The starting design was an antibody Fv that used both chains to engage a bacterial ABM domain-containing protein.

Target sequence: MSTRAAAIAVASTLSMLALPGSATAVESKMPFIRIAELEIDPAQLEAFKAAIAEGVEAAVRIEPKVLALYAVAERERPTHIRVFEIYADEQAYAQHIQTAHFRKFFESTLPMVVSRRLIDTVPVVLGAKP

Starting design: VH: QVQLQESGPGLVKPSETLSLTCTVSGFSIDGRLYHWVRQAPGKGLEWLGVILPDGDAVYNTPFTSRLTISVDTSKNQFSLKLSSVTAADTAVYYCARPDIGPLAHWGQGTLVTVSS VL: EIVLTQSPDFQSVTPKEKVTITCRASQSINKLLHWYQQKPDQSPKLLIKHASELASGIPSRFSGSGSGTDFTLTINSLEAEDAATYYCQQSQSYPLTFGQGTKLEIK

Structure prediction before any mutation:
Amino acid sequence: MSTRAAAIAVASTLSMLALPGSATAVESKMPFIRIAELEIDPAQLEAFKAAIAEGVEAAVRIEPKVLALYAVAERERPTHIRVFEIYADEQAYAQHIQTAHFRKFFESTLPMVVSRRLIDTVPVVLGAKP
Amino acid sequence: QVQLQESGPGLVKPSETLSLTCTVSGFSIDGRLYHWVRQAPGKGLEWLGVILPDGDAVYNTPFTSRLTISVDTSKNQFSLKLSSVTAADTAVYYCARPDIGPLAHWGQGTLVTVSS
Amino acid sequence: EIVLTQSPDFQSVTPKEKVTITCRASQSINKLLHWYQQKPDQSPKLLIKHASELASGIPSRFSGSGSGTDFTLTINSLEAEDAATYYCQQSQSYPLTFGQGTKLEIK
Repeated sequence: MSTRAAAIAVASTLSMLALPGSATAVESKMPFIRIAELEIDPAQLEAFKAAIAEGVEAAVRIEPKVLALYAVAERERPTHIRVFEIYADEQAYAQHIQTAHFRKFFESTLPMVVSRRLIDTVPVVLGAKP
Repeated sequence: QVQLQESGPGLVKPSETLSLTCTVSGFSIDGRLYHWVRQAPGKGLEWLGVILPDGDAVYNTPFTSRLTISVDTSKNQFSLKLSSVTAADTAVYYCARPDIGPLAHWGQGTLVTVSS
Repeated sequence: EIVLTQSPDFQSVTPKEKVTITCRASQSINKLLHWYQQKPDQSPKLLIKHASELASGIPSRFSGSGSGTDFTLTINSLEAEDAATYYCQQSQSYPLTFGQGTKLEIK
């Protein structure tokens, strides 16, 4: 029993046949958006930064459905990292976590993490320059 | 001040499941990583695994088929279940929490004896 | 996984002497090596973090050094209360691993 499968099935049918210029109810893909709040062992902070930079570079280059990965450190608490993650959909996220570059990042950095909170979100607005 | 307290049965029969709970006081368990470590009598310390804040766990390789670590944030507790125990699983079991790196906070430990 | 080998396994020591315990890692762990003291029937107590940083409340007679694969715990003037078993532990990678322990006894 899966509510997610039902939502996916609803998304696709009649919008594919709309005439150009018709007002159609396009069932948009809902982006999968997550915020990670991390606290990193200070002794491993530079190693963590290098690892996440490598992982983000690889993900954005290799995975067209990873739309944004922004990792920032709090100015006053540089061991406190915030990662804003936007995937085209949940399937994109599920695929992302199975990639070799994600597994490399995850396995190498897990011992560096003091605390982690993953926050599922819904968009209010997503603005960025082209 | 963070305090951790292990609890559970001190005697478990072979082939049954060892079940322990760590109760955390002084801080919310949410968002933190918590570890289980054990020590067989007269032996050294052995890391069993860690519970991640989202409820996933990472286990030491010999235990991946028998060990489950879980968290209950509403009770400020995390738990260990070890199935199919033998006399080799007799040990003092510790729960522990890191504080900016290494494991700074340890429970008192609880002895679990596996015996007929 | 990373094996930590301590030396010696046992040492009988006189109060006020300097004591040195070593820990050797099977691969580089940079400075991610920590030391614990465990007295009989007690839980481990953190002494040294990240090879050389004293943990809160630990007397200054304890010190640590090393990087890479070779690490040392030093007790600069042994006191009777320091009779215990000492463990090193690495946090470079999971599984977390401990050395086999070094037991110090007072003569």

All structures and changes in binding described here were predicted by computation, and none was measured. Numbering is sequential along each chain, and binder residues are labelled heavy or light.

Heavy Asp30 and Asp54 formed salt bridges with target Arg117 and Arg116, respectively, and heavy Gly31 made a backbone-to-backbone hydrogen bond with that same Arg116, against which heavy Pro53 rested. Heavy Leu52, heavy Val58 and light Tyr94 gathered around Leu110 on a target helix. Along a target loop, heavy Ile100 met Pro42, light Leu32 met Gln44, and light His50 lay against Ala43 while hydrogen bonding to Asp41.

Round 1 combined heavy G31S and R32Y in CDR-H1. The glycine held the backbone hydrogen bond, while the arginine only grazed target Glu39, Val114 and Ser115. The pair was predicted to be harmless but no help, so the starting design remained the current lead. In a shifted pose, the serine kept the bond, the tyrosine lay against target Val114 and Ser115, and heavy Pro98 reached target Val114. More contact did not translate into better predicted binding.

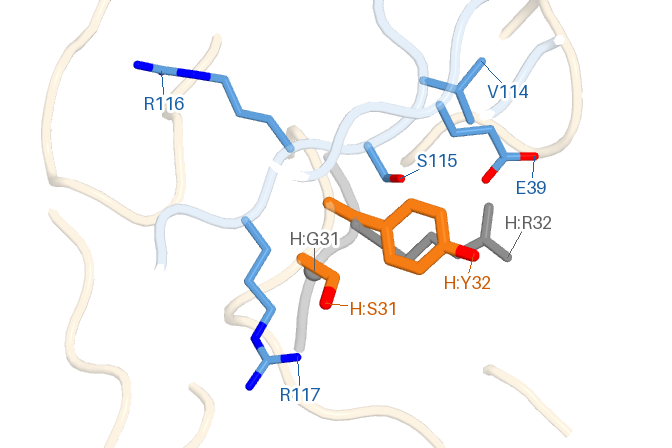
Heavy G31S and R32Y near target Val114, Ser115 and Arg116, with old side chains in gray, new ones in orange and target residues in blue. Only one of the repeated predictions is pictured each time, with dashes for its possible hydrogen bonds; the description keeps to bonds found in a majority of the models.

Round 2 paired heavy D30L with light S91N. The aspartate bridged to target Arg117, and the CDR-L3 serine brushed target Gln44 and Pro111. The calculation strongly disfavored the variant, and it was dropped. No reliable pose emerged. Leucine cannot form a salt bridge, which was a plausible cause, although the asparagine may also have contributed.

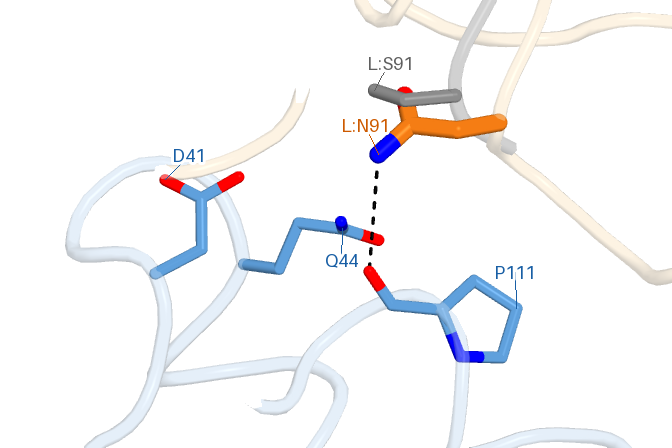
Light S91N beside target Asp41, Gln44 and Pro111.

Round 3 introduced heavy D54E in CDR-H2 and light Q92K in CDR-L3. The aspartate paired with target Arg116, whereas the glutamine scarcely reached target Pro111. Together they were predicted to strengthen binding, and both entered the current lead. Glutamate preserved the salt bridge, and lysine made only glancing contact with target Gln44 and Pro111. The longer acid may have met the arginine more comfortably, but neither substitution was tested alone.

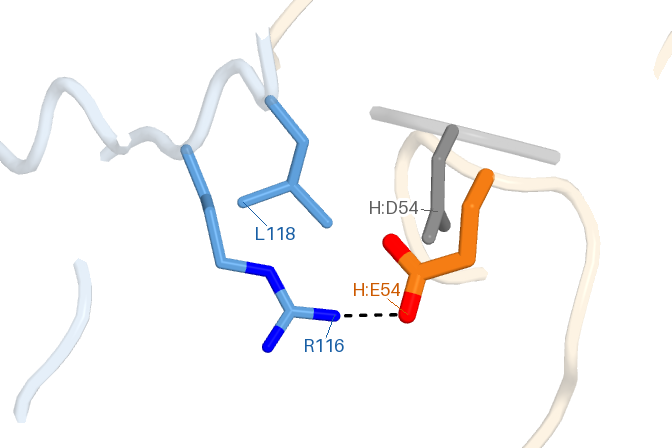
Heavy D54E with target Arg116 and Leu118.

Round 4 tried light L32N and K92L, replacing the CDR-L1 leucine that rested on target Gln44 and the lysine at the fringe of target Gln44 and Pro111. The modelled interface deteriorated, and neither was kept. The pose moved, yet both positions retained their partners, so the contacts offered no clear explanation. Losing either the leucine's nonpolar surface or the lysine's charge could have mattered.

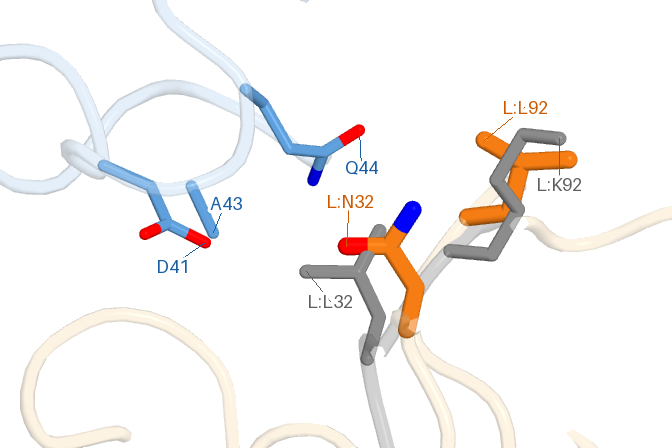
Light L32N and K92L near target Asp41, Ala43 and Gln44.

Round 5 made the single substitution light Y94D in CDR-L3, where the tyrosine covered target Leu110 and Pro111. It was predicted to weaken binding severely and was discarded. The variant could not be placed on the target with confidence. A short, charged side chain is costly to remove from water, and it probably could not stand in for an aromatic ring on this nonpolar patch.

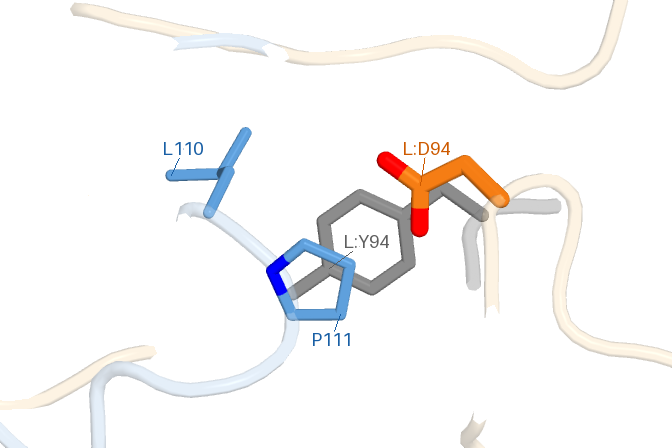
Light Y94D, with the variant laid onto the earlier design's pose, beside target Leu110 and Pro111.

Round 6 joined heavy I100Y in CDR-H3 to the reversion light K92Q. The isoleucine sat against target Pro42, and the lysine skimmed target Gln44 and Pro111. This variant underperformed badly in silico and was set aside. The tyrosine hydrogen bonded to target Glu39 and pressed against it, Pro42 and Val114, while the glutamine stayed peripheral. The pose shifted, so accommodating the rigid ring may have cost more than its contacts returned, although the reversion could have shared the blame.

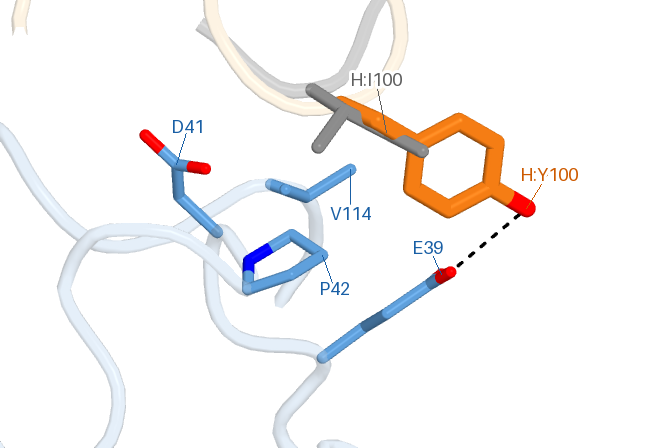
Heavy I100Y among target Glu39, Asp41, Pro42 and Val114.

Round 7 shortened the same isoleucine, still resting on target Pro42, through heavy I100V. Predicted binding was essentially unchanged, and the current lead kept isoleucine. Valine maintained the proline contact in a shifted pose, suggesting that the extra carbon was dispensable.

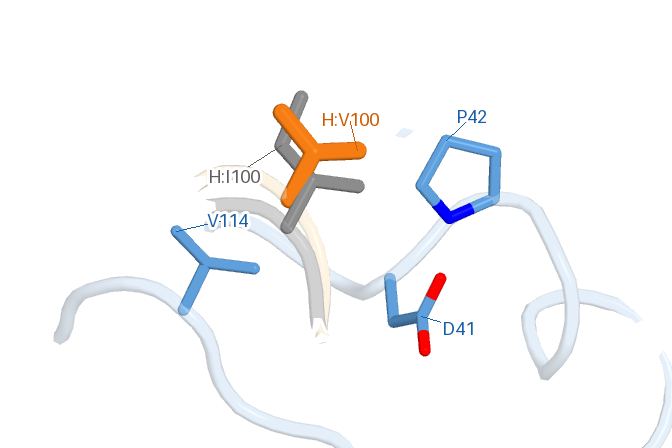
Heavy I100V with target Asp41, Pro42 and Val114.

Round 8 tested heavy G101E, at a CDR-H3 glycine in faint contact with target Asp41. It was predicted to be very harmful and was rejected. With no trustworthy pose, the cause remained uncertain. Glutamate may have been repelled by the aspartate, or the loop may have needed glycine's small size and backbone freedom.

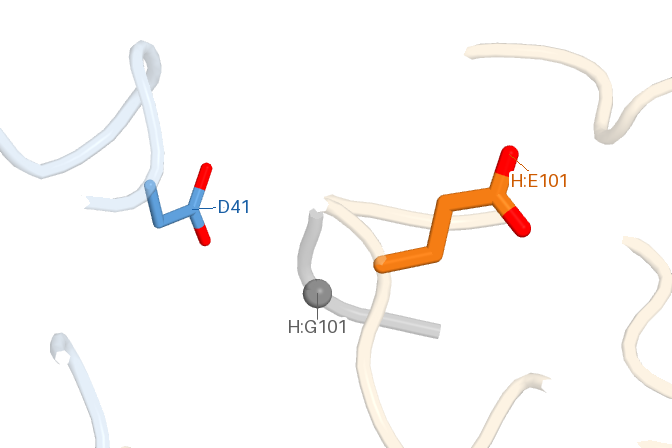
Heavy G101E next to target Asp41.

Round 9 made heavy L33W in CDR-H1, where leucine only just reached target Leu110, Val113, Val114 and Ser115. The calculation disfavored it, and leucine stayed. Tryptophan hydrogen bonded to the backbone of target Leu110 and Val113 and lay against both, as well as target Arg116. The binder also moved, which suggested that the double ring was too bulky to fit without disturbing the rest of the interface.

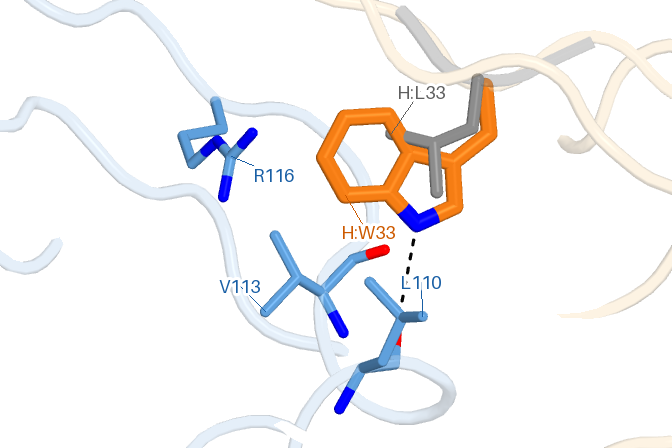
Heavy L33W, with the old binder laid onto the new pose, near target Leu110, Val113 and Arg116.

Round 10 returned to the isoleucine on target Pro42 with heavy I100R. The change was neutral in silico and was not adopted. Arginine also leaned on the proline, presumably through the hydrocarbon part of its side chain. Since both valine and this long, flexible residue were tolerated, any difficulty with tyrosine probably concerned shape more than length.

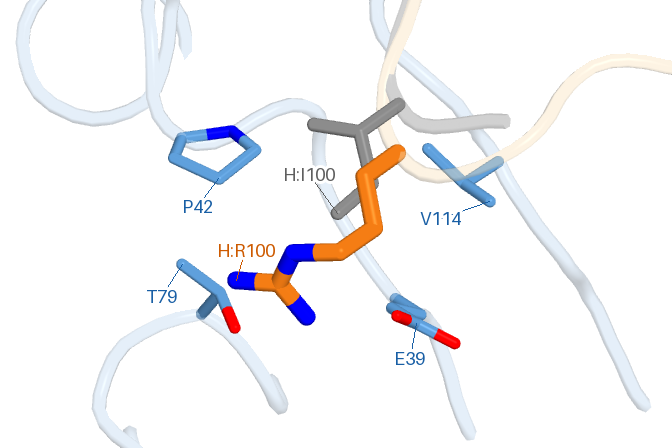
Heavy I100R, with the old binder laid onto the new pose, near target Glu39, Pro42 and Val114.

Round 11 examined light K31I in CDR-L1, where the lysine had no consistent partner on the target. The modelled interface improved, and the substitution joined the current lead. Isoleucine settled against target Ala43. A branched nonpolar side chain suits alanine's methyl group, and the gain likely came from extending the hydrophobic contact along this loop.

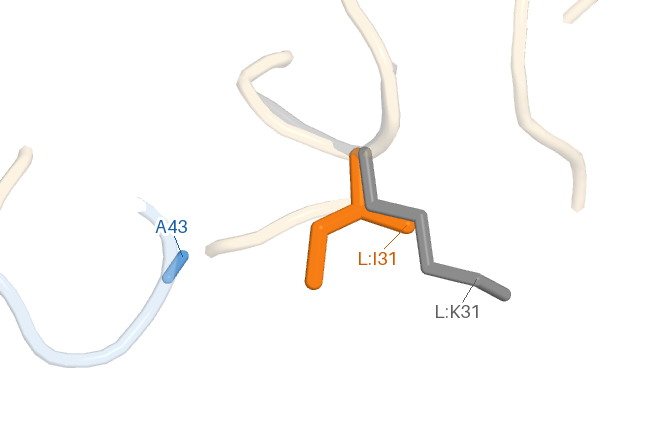
Light K31I beside target Ala43.

Round 12 combined heavy L33F and P102G. In the current lead, the leucine rested on target Leu110, while the CDR-H3 proline made no lasting target contact. The pair was predicted to be helpful, and both were carried forward. Phenylalanine spanned target Leu110, Val113 and Val114, and heavy Ile100 also gained contact with that last valine. The glycine found no regular partner. A single ring may have filled this nonpolar site better than leucine or tryptophan, though glycine could also have helped by relaxing CDR-H3.

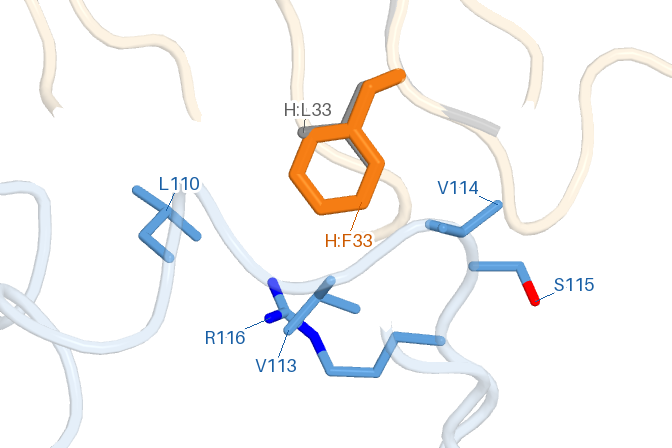
Heavy L33F, with the old binder laid onto the new pose, near target Leu110, Val113 and Val114.

Round 13 coupled the reversion heavy F33L with heavy V58I in CDR-H2. The phenylalanine covered target Leu110, Val113 and Val114, and the valine by then lay against target Ile8. Binding was predicted to weaken, so the current lead stood. In an altered pose, leucine merely brushed target Val113 and Val114, and isoleucine met target Leu110 in place of Ile8. This supported a role for the phenyl ring, without separating its loss from the effect of the second substitution.

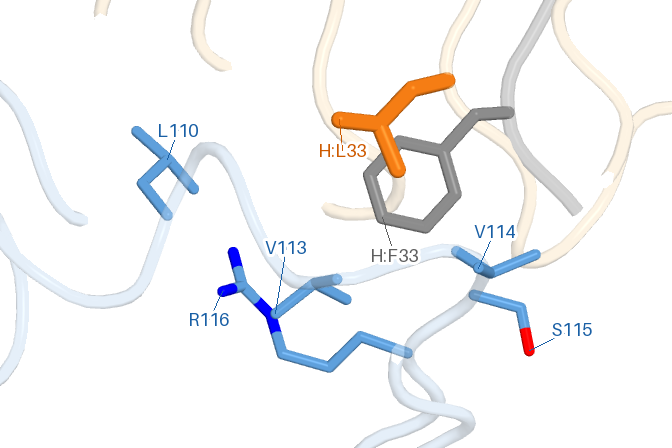
Heavy F33L with target Leu110, Val113 and Val114.

Round 14 applied heavy E54F to the glutamate that bridged to target Arg116 and touched target Leu118. The variant underperformed in silico and was not retained. Phenylalanine lay against target Arg117 and Leu118, and heavy Arg32 picked up target Ser115, but the salt bridge was gone. The added packing apparently did not repay the loss of the charge pair.

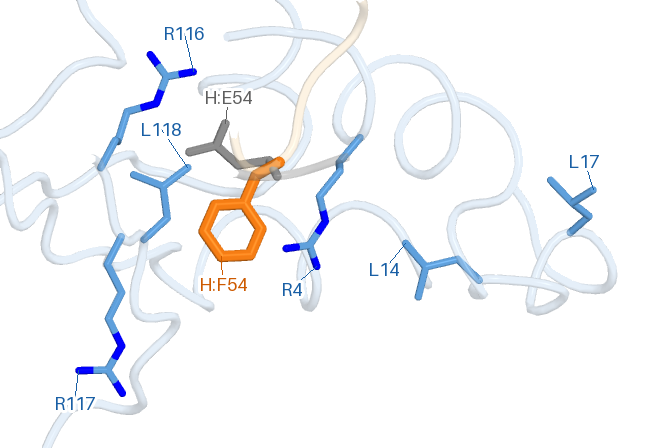
Heavy E54F near target Arg116, Arg117 and Leu118.

The best design overall came from round 12 and was predicted to bind far better than the start. It carried heavy L33F, D54E and P102G, together with light K31I and Q92K.

Final design: VH: QVQLQESGPGLVKPSETLSLTCTVSGFSIDGRFYHWVRQAPGKGLEWLGVILPEGDAVYNTPFTSRLTISVDTSKNQFSLKLSSVTAADTAVYYCARPDIGGLAHWGQGTLVTVSS VL: EIVLTQSPDFQSVTPKEKVTITCRASQSINILLHWYQQKPDQSPKLLIKHASELASGIPSRFSGSGSGTDFTLTINSLEAEDAATYYCQQSKSYPLTFGQGTKLEIK

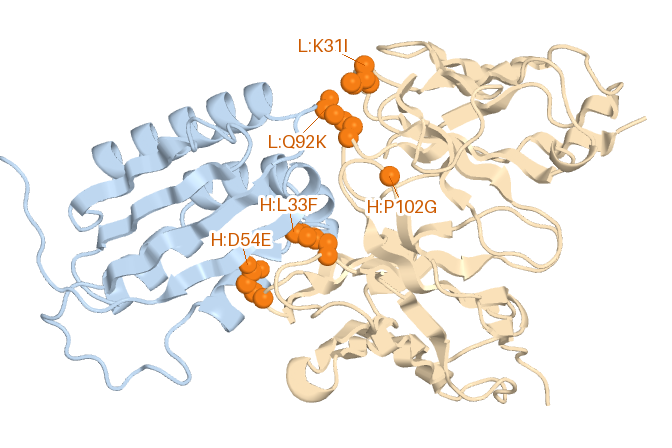
The whole final complex, with the target in pale blue, the binder in pale orange and the side chains that differ from the start as orange spheres.

Taken together, the predictions favored nonpolar coverage of target Leu110, Pro111, Val113 and Val114, with an acid facing target Arg116. Light Tyr94 and heavy Phe33 supplied the aromatic surface, although the phenylalanine was never assessed alone. Heavy Leu52 added contact with target Phe106 and Leu110, and heavy Val58 with target Ile8. Target Arg116 was held by heavy Glu54 and by the backbone of heavy position 31, where glycine or serine served. Along the target loop from Asp41 to Gln44, the favored arrangement had aliphatic residues at light 31 and 32, the hydrogen bond from light His50, and isoleucine, valine or arginine at heavy 100.

The calculations argued most clearly against an acid at light 94 or heavy 101, and also against tryptophan at heavy 33 and phenylalanine at heavy 54. Tyrosine at heavy 100 and the removal of heavy Asp30 or light Lys92 were suspect only on the evidence of paired substitutions. Extra contacts alone were a poor guide, since several variants gained them while shifting the pose or giving up a salt bridge, and were predicted to bind no better or worse.